The starting design is a 65-residue helical minibinder, modelled against a mostly helical patch of its target, a thioredoxin domain-containing protein from Bacillales.

Target: MTELNEPELLNELETAGQPLVVFVYTPLCGTCKAARRMLEVAEHLLPFTVAVVAANVNMMPGVVSKYRISSVPALMVVPGSRDVAPVIHYSLGSVERILEYIRSVTS

Starting binder: SRREEFKRHLKELIRIMKEERSAEKMRRYTEEKVPERYKKLFFDVVDMFENGRLEQAMFFFNLDN

This is the structural model for those sequences.
């Protein structure tokens, strides 16, 4: 899973391409570690390709403020066209829910 | 396909988790049957089960599709 800094993430959020999935986390977070593994399983189960990246919440105050990210772990999902704002999800306790979130932006 | 291969192995790992409830048997399956490219992830899933951080239902519905 590719790690992005804030300038790289802002560019990805604004540039049309593949659907984008952003895993927002902080180091030394047990629930983030579990959610990351579930996202990795979900990636292998998808019948298509999406861009999946990670970003450290402590290193992206602009994104946190702009998108009102309120806790970690968080999953930001946005369609390839970038014509709508990212949808941000915080209920990352199952692979099935993560797949549902990703599928919502890939159709 | 690699996706179908991954699903097949994940289904079997989850079956062992549900029916035998043994991290040791899950590791043995992973060592013996899972392709090398997936082994690290599968061992991490077993560790999550052993530490009580994995719920059986989290995987079940995806594998039936």
């Amino acid at each position: 899973m590719t790690e992005l800094n804030e300038p790289e993430l802002l560019n990805e959020l604004e540039t049309a391409g593949q659907p984008l999935v952003v895993f927002v986390y902080t180091p030394l977070c047990g629930t983030c570690k579990a959610a990351r593994r579930m996202l990795e399983v979900a990636e292998h189960l998808l019948p298509f390709t999406v861009a999946v990246v990670a970003a450290n919440v402590n290193m992206m105050p602009g994104v946190v403020s702009k998108y009102r990210i309120s806790s970690v772990p968080a999953l930001m999902v946005v369609p390839g066209s970038r014509d709508v704002a990212p949808v941000i999800h915080y209920s990352l306790g199952s692979v099935e829910r993560i797949l549902e979130y990703i599928r919502s932006v890939t159709s | 396909s690699r996706r179908e291969e991954f699903k097949r192995h994940l289904k079997e790992l989850i079956r062992i988790m549900k029916e035998e409830r043994s991290a040791e048997k899950m590791r043995r399956y992973t060592e013996e049957k899972v392709p090398e490219r997936y082994k690290k992830l599968f061992f991490d899933v077993v560790d999550m089960f052993e530490n009580g951080r994995l719920e059986q239902a989290m995987f079940f519905f995806n594998l039936d599709n």

From the binder's first helix, R3, F6 and K7 gather around target L45, with F6 also meeting target V41 and H44. Along its third helix, Y38 lies against target H44, L41 against target E40 and V41, and M48 against target A34 and R37. Binder D44 forms a salt bridge with that arginine, while binder K40 puts a like charge nearby. In the binder's tail loop, F61 and N62 rest on target E96.

All structures and binding effects here are computed, and none has been tested experimentally.

What does F6H/L63M do to the starting design?

Result: Predicted affinity falls sharply, and no reliable bound arrangement emerges. Binder F6 covers target V41, H44 and L45, whereas binder L63 only grazes target L45. A more polar ring on that greasy patch is the likelier cause, though the mutations are not separated.

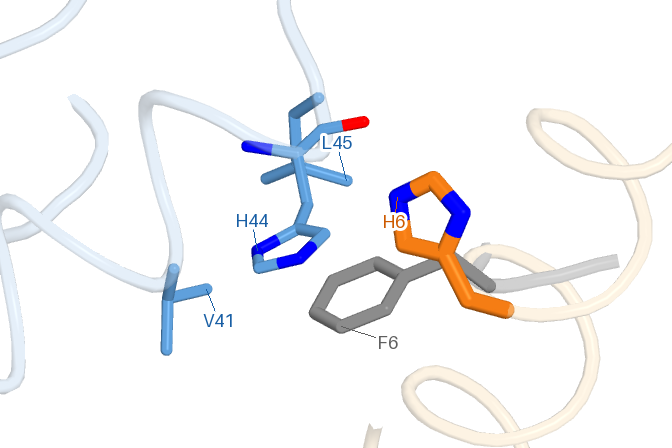
F6H overlaid on the earlier pose, with the old side chain gray, the new one orange, and target V41, H44 and L45 blue. Dashes in these pictures mark polar contacts in a single prediction; the text follows the consensus of the predictions, so the two can differ.

How does N62G fare in the binder's tail?

Result: It is expected to hurt. Asparagine rests against target E96, while glycine keeps no lasting contact and may also loosen the loop. The starting design remains the running best.

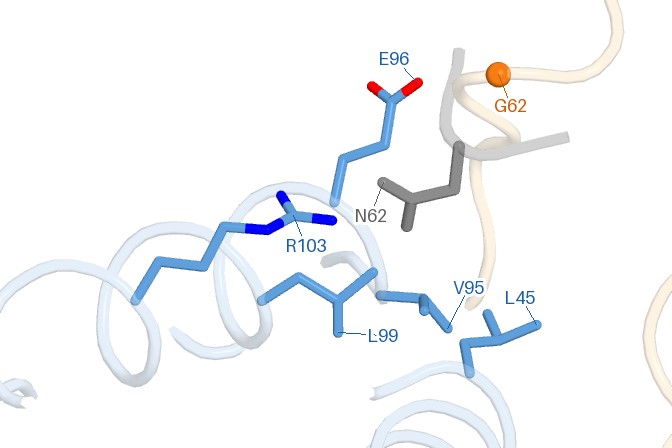
N62G with target L45, V95, E96, L99 and R103.

What about F61L, one position earlier?

Result: The mutation is predicted to improve binding and is carried forward. Phenylalanine lies against charged target E96, but leucine settles against target L45 and V95. These nonpolar partners probably suit a hydrophobic side chain better.

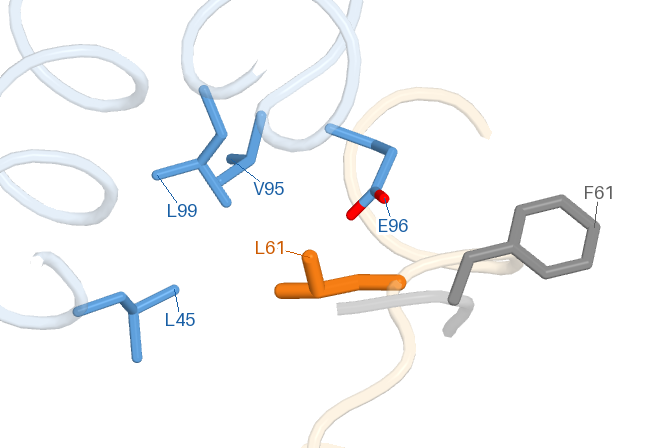
F61L with target L45, V95, E96 and L99.

What happens with R3Q in the first helix?

Result: Predicted affinity falls. In the running best, binder R3 hydrogen-bonds to the backbone of target L45 and lies along target L45 and P47. Glutamine bonds to the backbones of target L45 and L46 but gives up that packing, which seems to matter more. A new contact between binder R53 and target A34 does not make up the loss.

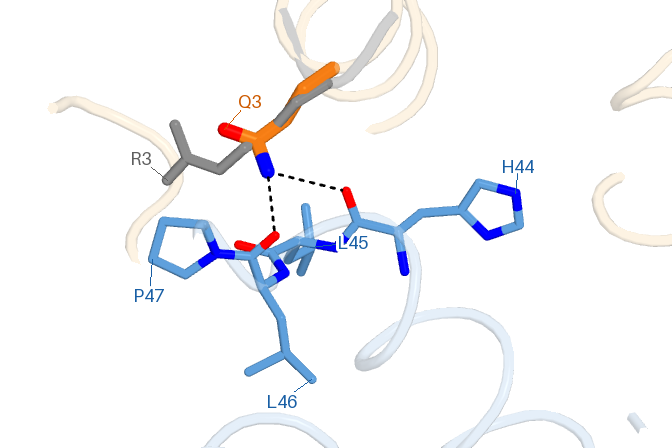
R3Q with target H44, L45, L46 and P47.

How does the tail respond to L61P?

Result: Proline is predicted to impair binding. It trades leucine's contacts with target V95 and L45 for one with target E96. Phenylalanine sits there too, suggesting that this position does best when it reaches the hydrophobic pair.

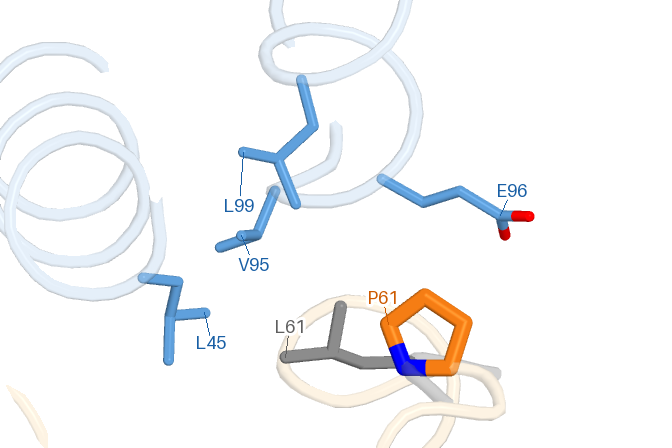
L61P with target L45, V95, E96 and L99.

What follows from D44Q in the third helix?

Result: This round brings a large fall in predicted affinity. Neutral glutamine cannot keep the salt bridge to target R37. The binder sits differently, with its Q44 hydrogen-bonded to the backbone of target V95, so the charge pair may help set its orientation.

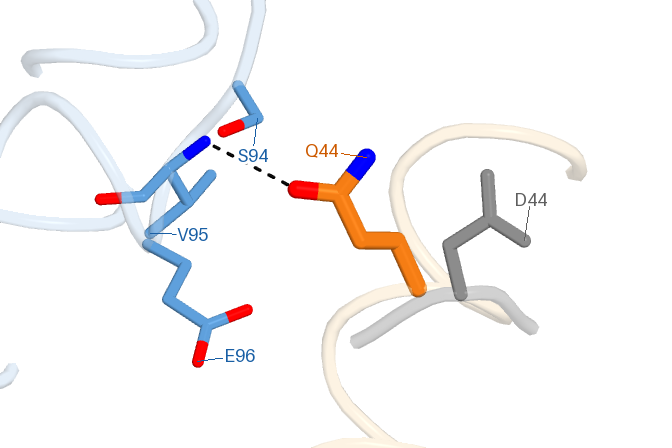
D44Q overlaid in the variant's pose, with target S94, V95 and E96.

What does reversing a charge with R3E do?

Result: It is expected to hurt badly. Arginine's backbone hydrogen bond and its packing on target L45 and P47 disappear. The binder shifts, leaving its E3 near target E40, where the two negative charges probably repel.

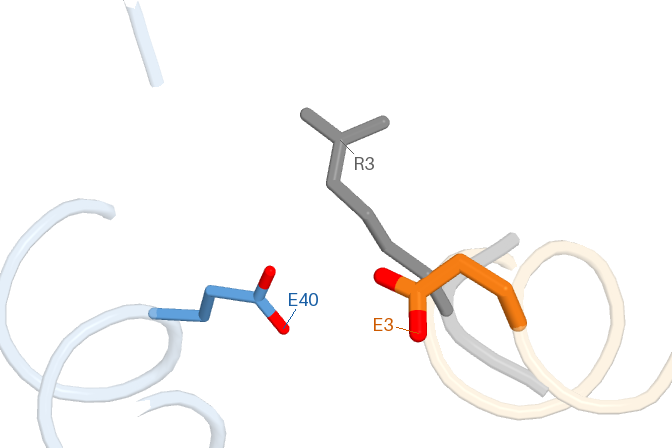
R3E overlaid in the variant's pose, with target E40.

How do the paired mutations F6T/L41M fare?

Result: Predicted affinity drops. The small threonine only brushes target V41 and H44. In an altered pose, binder M41 reaches target A34, R37, M38, V41 and V95. That wider reach may not repay the loss of the aromatic ring, though neither mutation is tried alone.

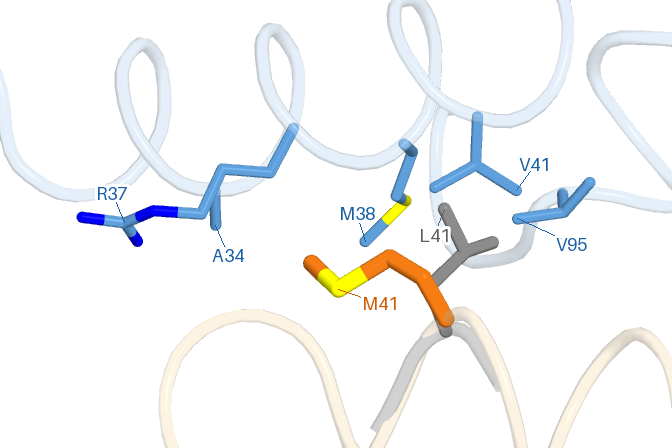
L41M overlaid in the variant's pose, with target A34, R37, M38, V41 and V95.

What comes of R3M/K7F?

Result: The pair is predicted to impair binding severely, and the binder cannot be placed with confidence. Both original side chains lean on target L45. The replacements are hydrophobic, but methionine cannot supply arginine's hydrogen bond, and phenylalanine may be too bulky. Either could contribute.

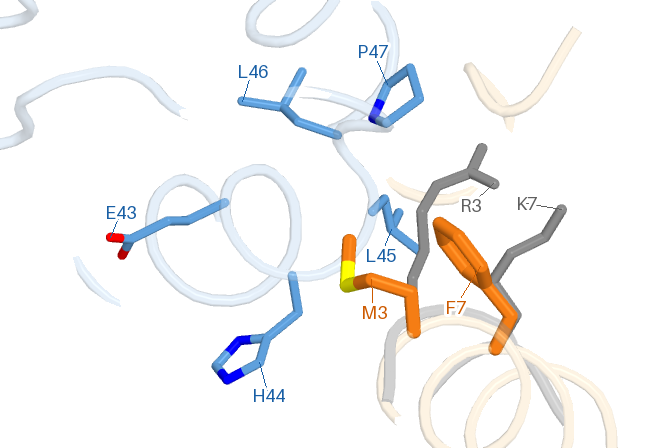
R3M/K7F overlaid on the earlier pose, with target E43, H44, L45, L46 and P47.

What is the effect of A57L in the fourth helix?

Result: Predicted affinity falls steeply, with no dependable pose. Binder A57 nestles against target M38 while its backbone hydrogen-bonds to that of target V95. Such a close approach probably leaves little room for leucine.

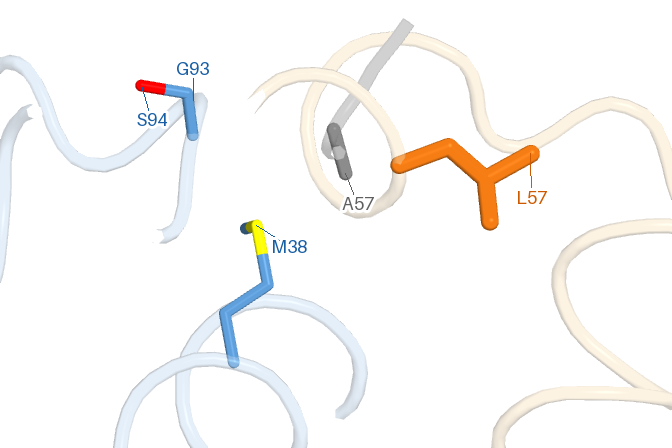
A57L overlaid on the earlier pose, with target M38, G93 and S94.

Where does Y38F/R53E lead?

Result: The pair is expected to help, and both mutations join F61L in the running best. Binder F38 keeps tyrosine's contact with target H44. Binder R53 skims target G30, T31 and A34, and glutamate skims only the last. Binder D44 also comes near the like charge of target E40. These contacts do not explain the gain, and neither mutation can be credited alone.

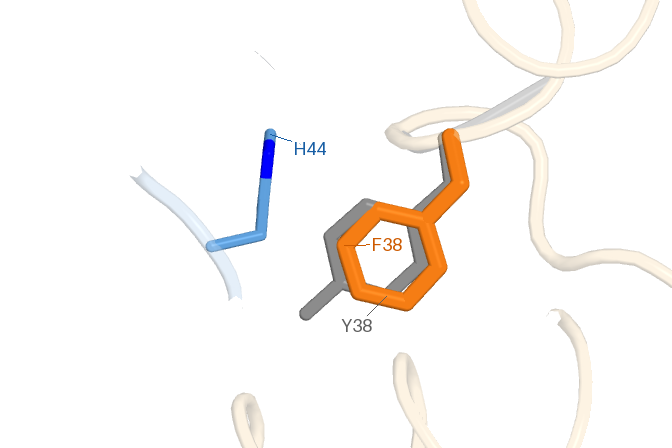
Y38F with target H44.

What does adding a hydroxyl with F6Y do?

Result: It is predicted to impair binding greatly, leaving no convincing pose. Phenylalanine fits against target V41, H44 and L45, where a hydroxyl may crowd its neighbours or be buried without a hydrogen-bond partner.

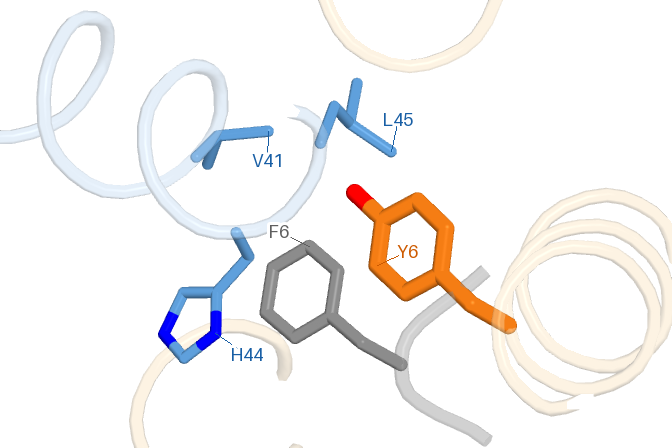
F6Y with target V41, H44 and L45.

How does V45L fare in the binder's third helix?

Result: Predicted affinity rises, and the mutation is kept. Valine hardly reaches target V41, whereas the longer leucine presses against it, plausibly filling a gap. Binder M48 also gains contact with target A34, and binder D44 no longer sits close to target E40.

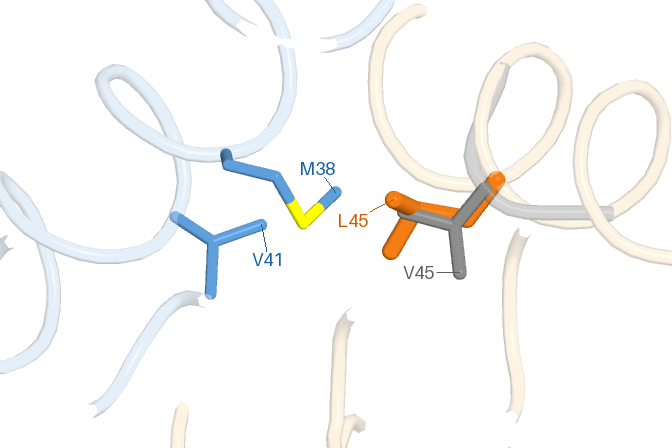
Binder V45L with target M38 and V41.

What happens when Q56E/A57L is added?

Result: The combination is expected to hurt. Binder position 56 loses its light touch on target G93 and S94. Position 57 loses both target M38 and the backbone bond to target V95, and just grazes target S94. Binder M58 leaves target V41, while binder L61 picks up target E96. Crowding by leucine is again plausible. The penalty is milder than for A57L alone, but the background has changed, so Q56E cannot be credited.

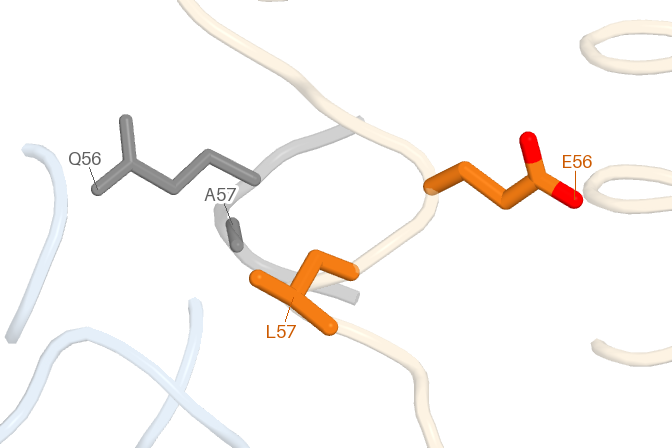
Q56E/A57L overlaid in the variant's pose, with no target residue near enough to draw.

What about F6N/F38H?

Result: Predicted affinity plunges, and the model finds no trustworthy placement. Both phenylalanines lie against target H44, with binder F6 also covering target V41 and L45. Smaller, polar replacements probably weaken this nonpolar cover, although their separate shares are unknown.

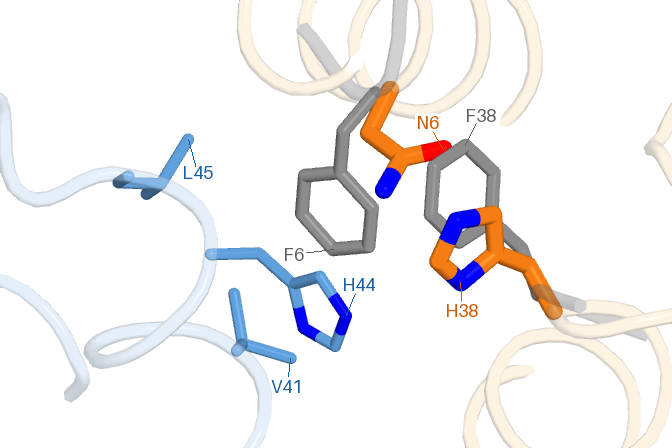
F6N/F38H overlaid on the earlier pose, with target V41, H44 and L45.

How does M48R/L61I compare with the running best?

Result: It is expected to hurt a great deal. Isoleucine retains leucine's contacts with target L45 and V95. Arginine loses methionine's packing on target A34 and R37, making only glancing contact with target A34 and M38. A positive charge introduced near target R37 is the more likely problem, though this round does not isolate it.

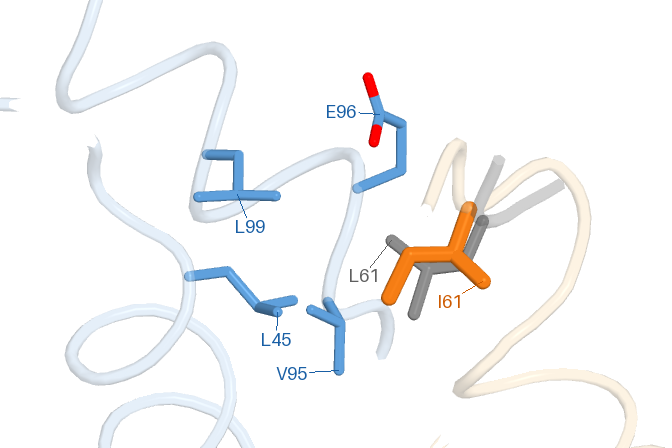
L61I with target L45, V95, E96 and L99.

What does M58W do in the fourth helix?

Result: Tryptophan is predicted to impair binding. Methionine spans target V41 and V95, while the large ring merely brushes target M38. Binder A57 also loses its contact with target M38 and its backbone bond to target V95, and binder L61 gains target E96. The added bulk seems to displace this helix.

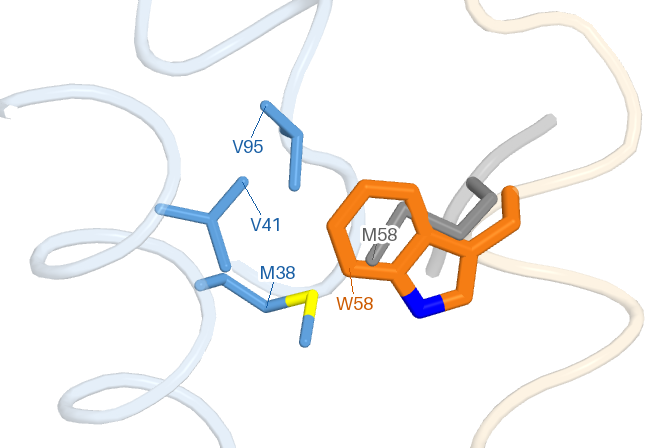
M58W with target M38, V41 and V95.

How does the third helix respond to L41F?

Result: Predicted affinity falls heavily, and the binder's position becomes uncertain. Leucine sits against target E40 and V41, where a broad, rigid ring may not fit.

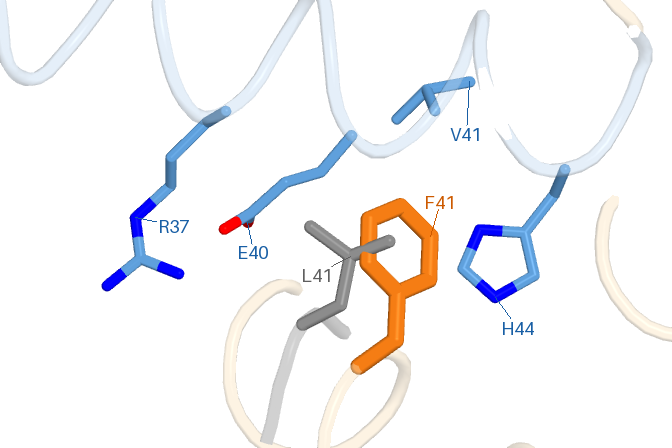
L41F with target R37, E40, V41 and H44.

What follows from R3M/A57F?

Result: The pair is expected to hurt severely, with no reliable complex. Methionine lacks arginine's means of bonding to the backbone of target L45, and phenylalanine adds bulk where alanine closely approaches target M38 and V95. Both explanations fit earlier rounds, but they cannot be separated here.

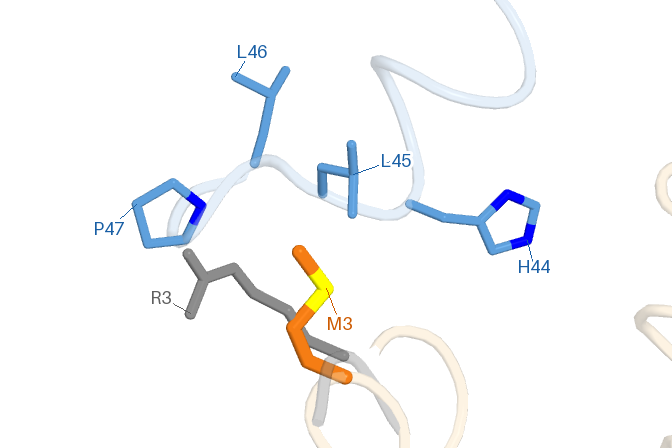
R3M overlaid on the earlier pose, with target H44, L45, L46 and P47.

The best design overall carries Y38F/V45L/R53E/F61L. It is predicted to bind far better than the start, and its interface is modelled with confidence.

Final binder: SRREEFKRHLKELIRIMKEERSAEKMRRYTEEKVPERFKKLFFDLVDMFENGELEQAMFFLNLDN

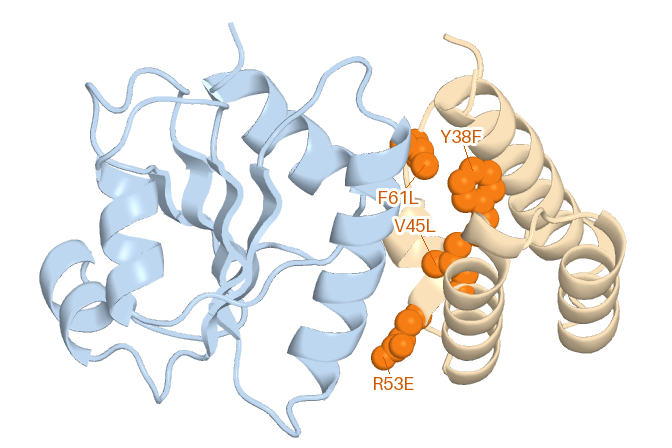
The final complex, with the target pale blue, the binder pale orange, and side chains that differ from the start as orange spheres.

What does this target want from a binder?

The predictions favor closely fitted nonpolar side chains over target M38, V41, L45 and V95. On the binder, that means phenylalanine at 6, leucine at 41, 45 and 61, and flexible methionine at 58. Binder position 57 does best as alanine, small enough for its backbone to meet that of target V95.

Around this core, they favor binder R3 for packing and hydrogen bonding at target L45, binder D44 for the salt bridge to target R37, and binder M48 against target A34 and R37. Binder F38, beside target H44, and binder E53 are supported only as a pair.

The predictions argue against polar groups at binder position 6, larger side chains at 41, 57 or 58, proline at 61 and glycine at 62. They also disfavor giving up the arginine at 3 or the negative charge at 44 and, less certainly, placing a positive charge at 48.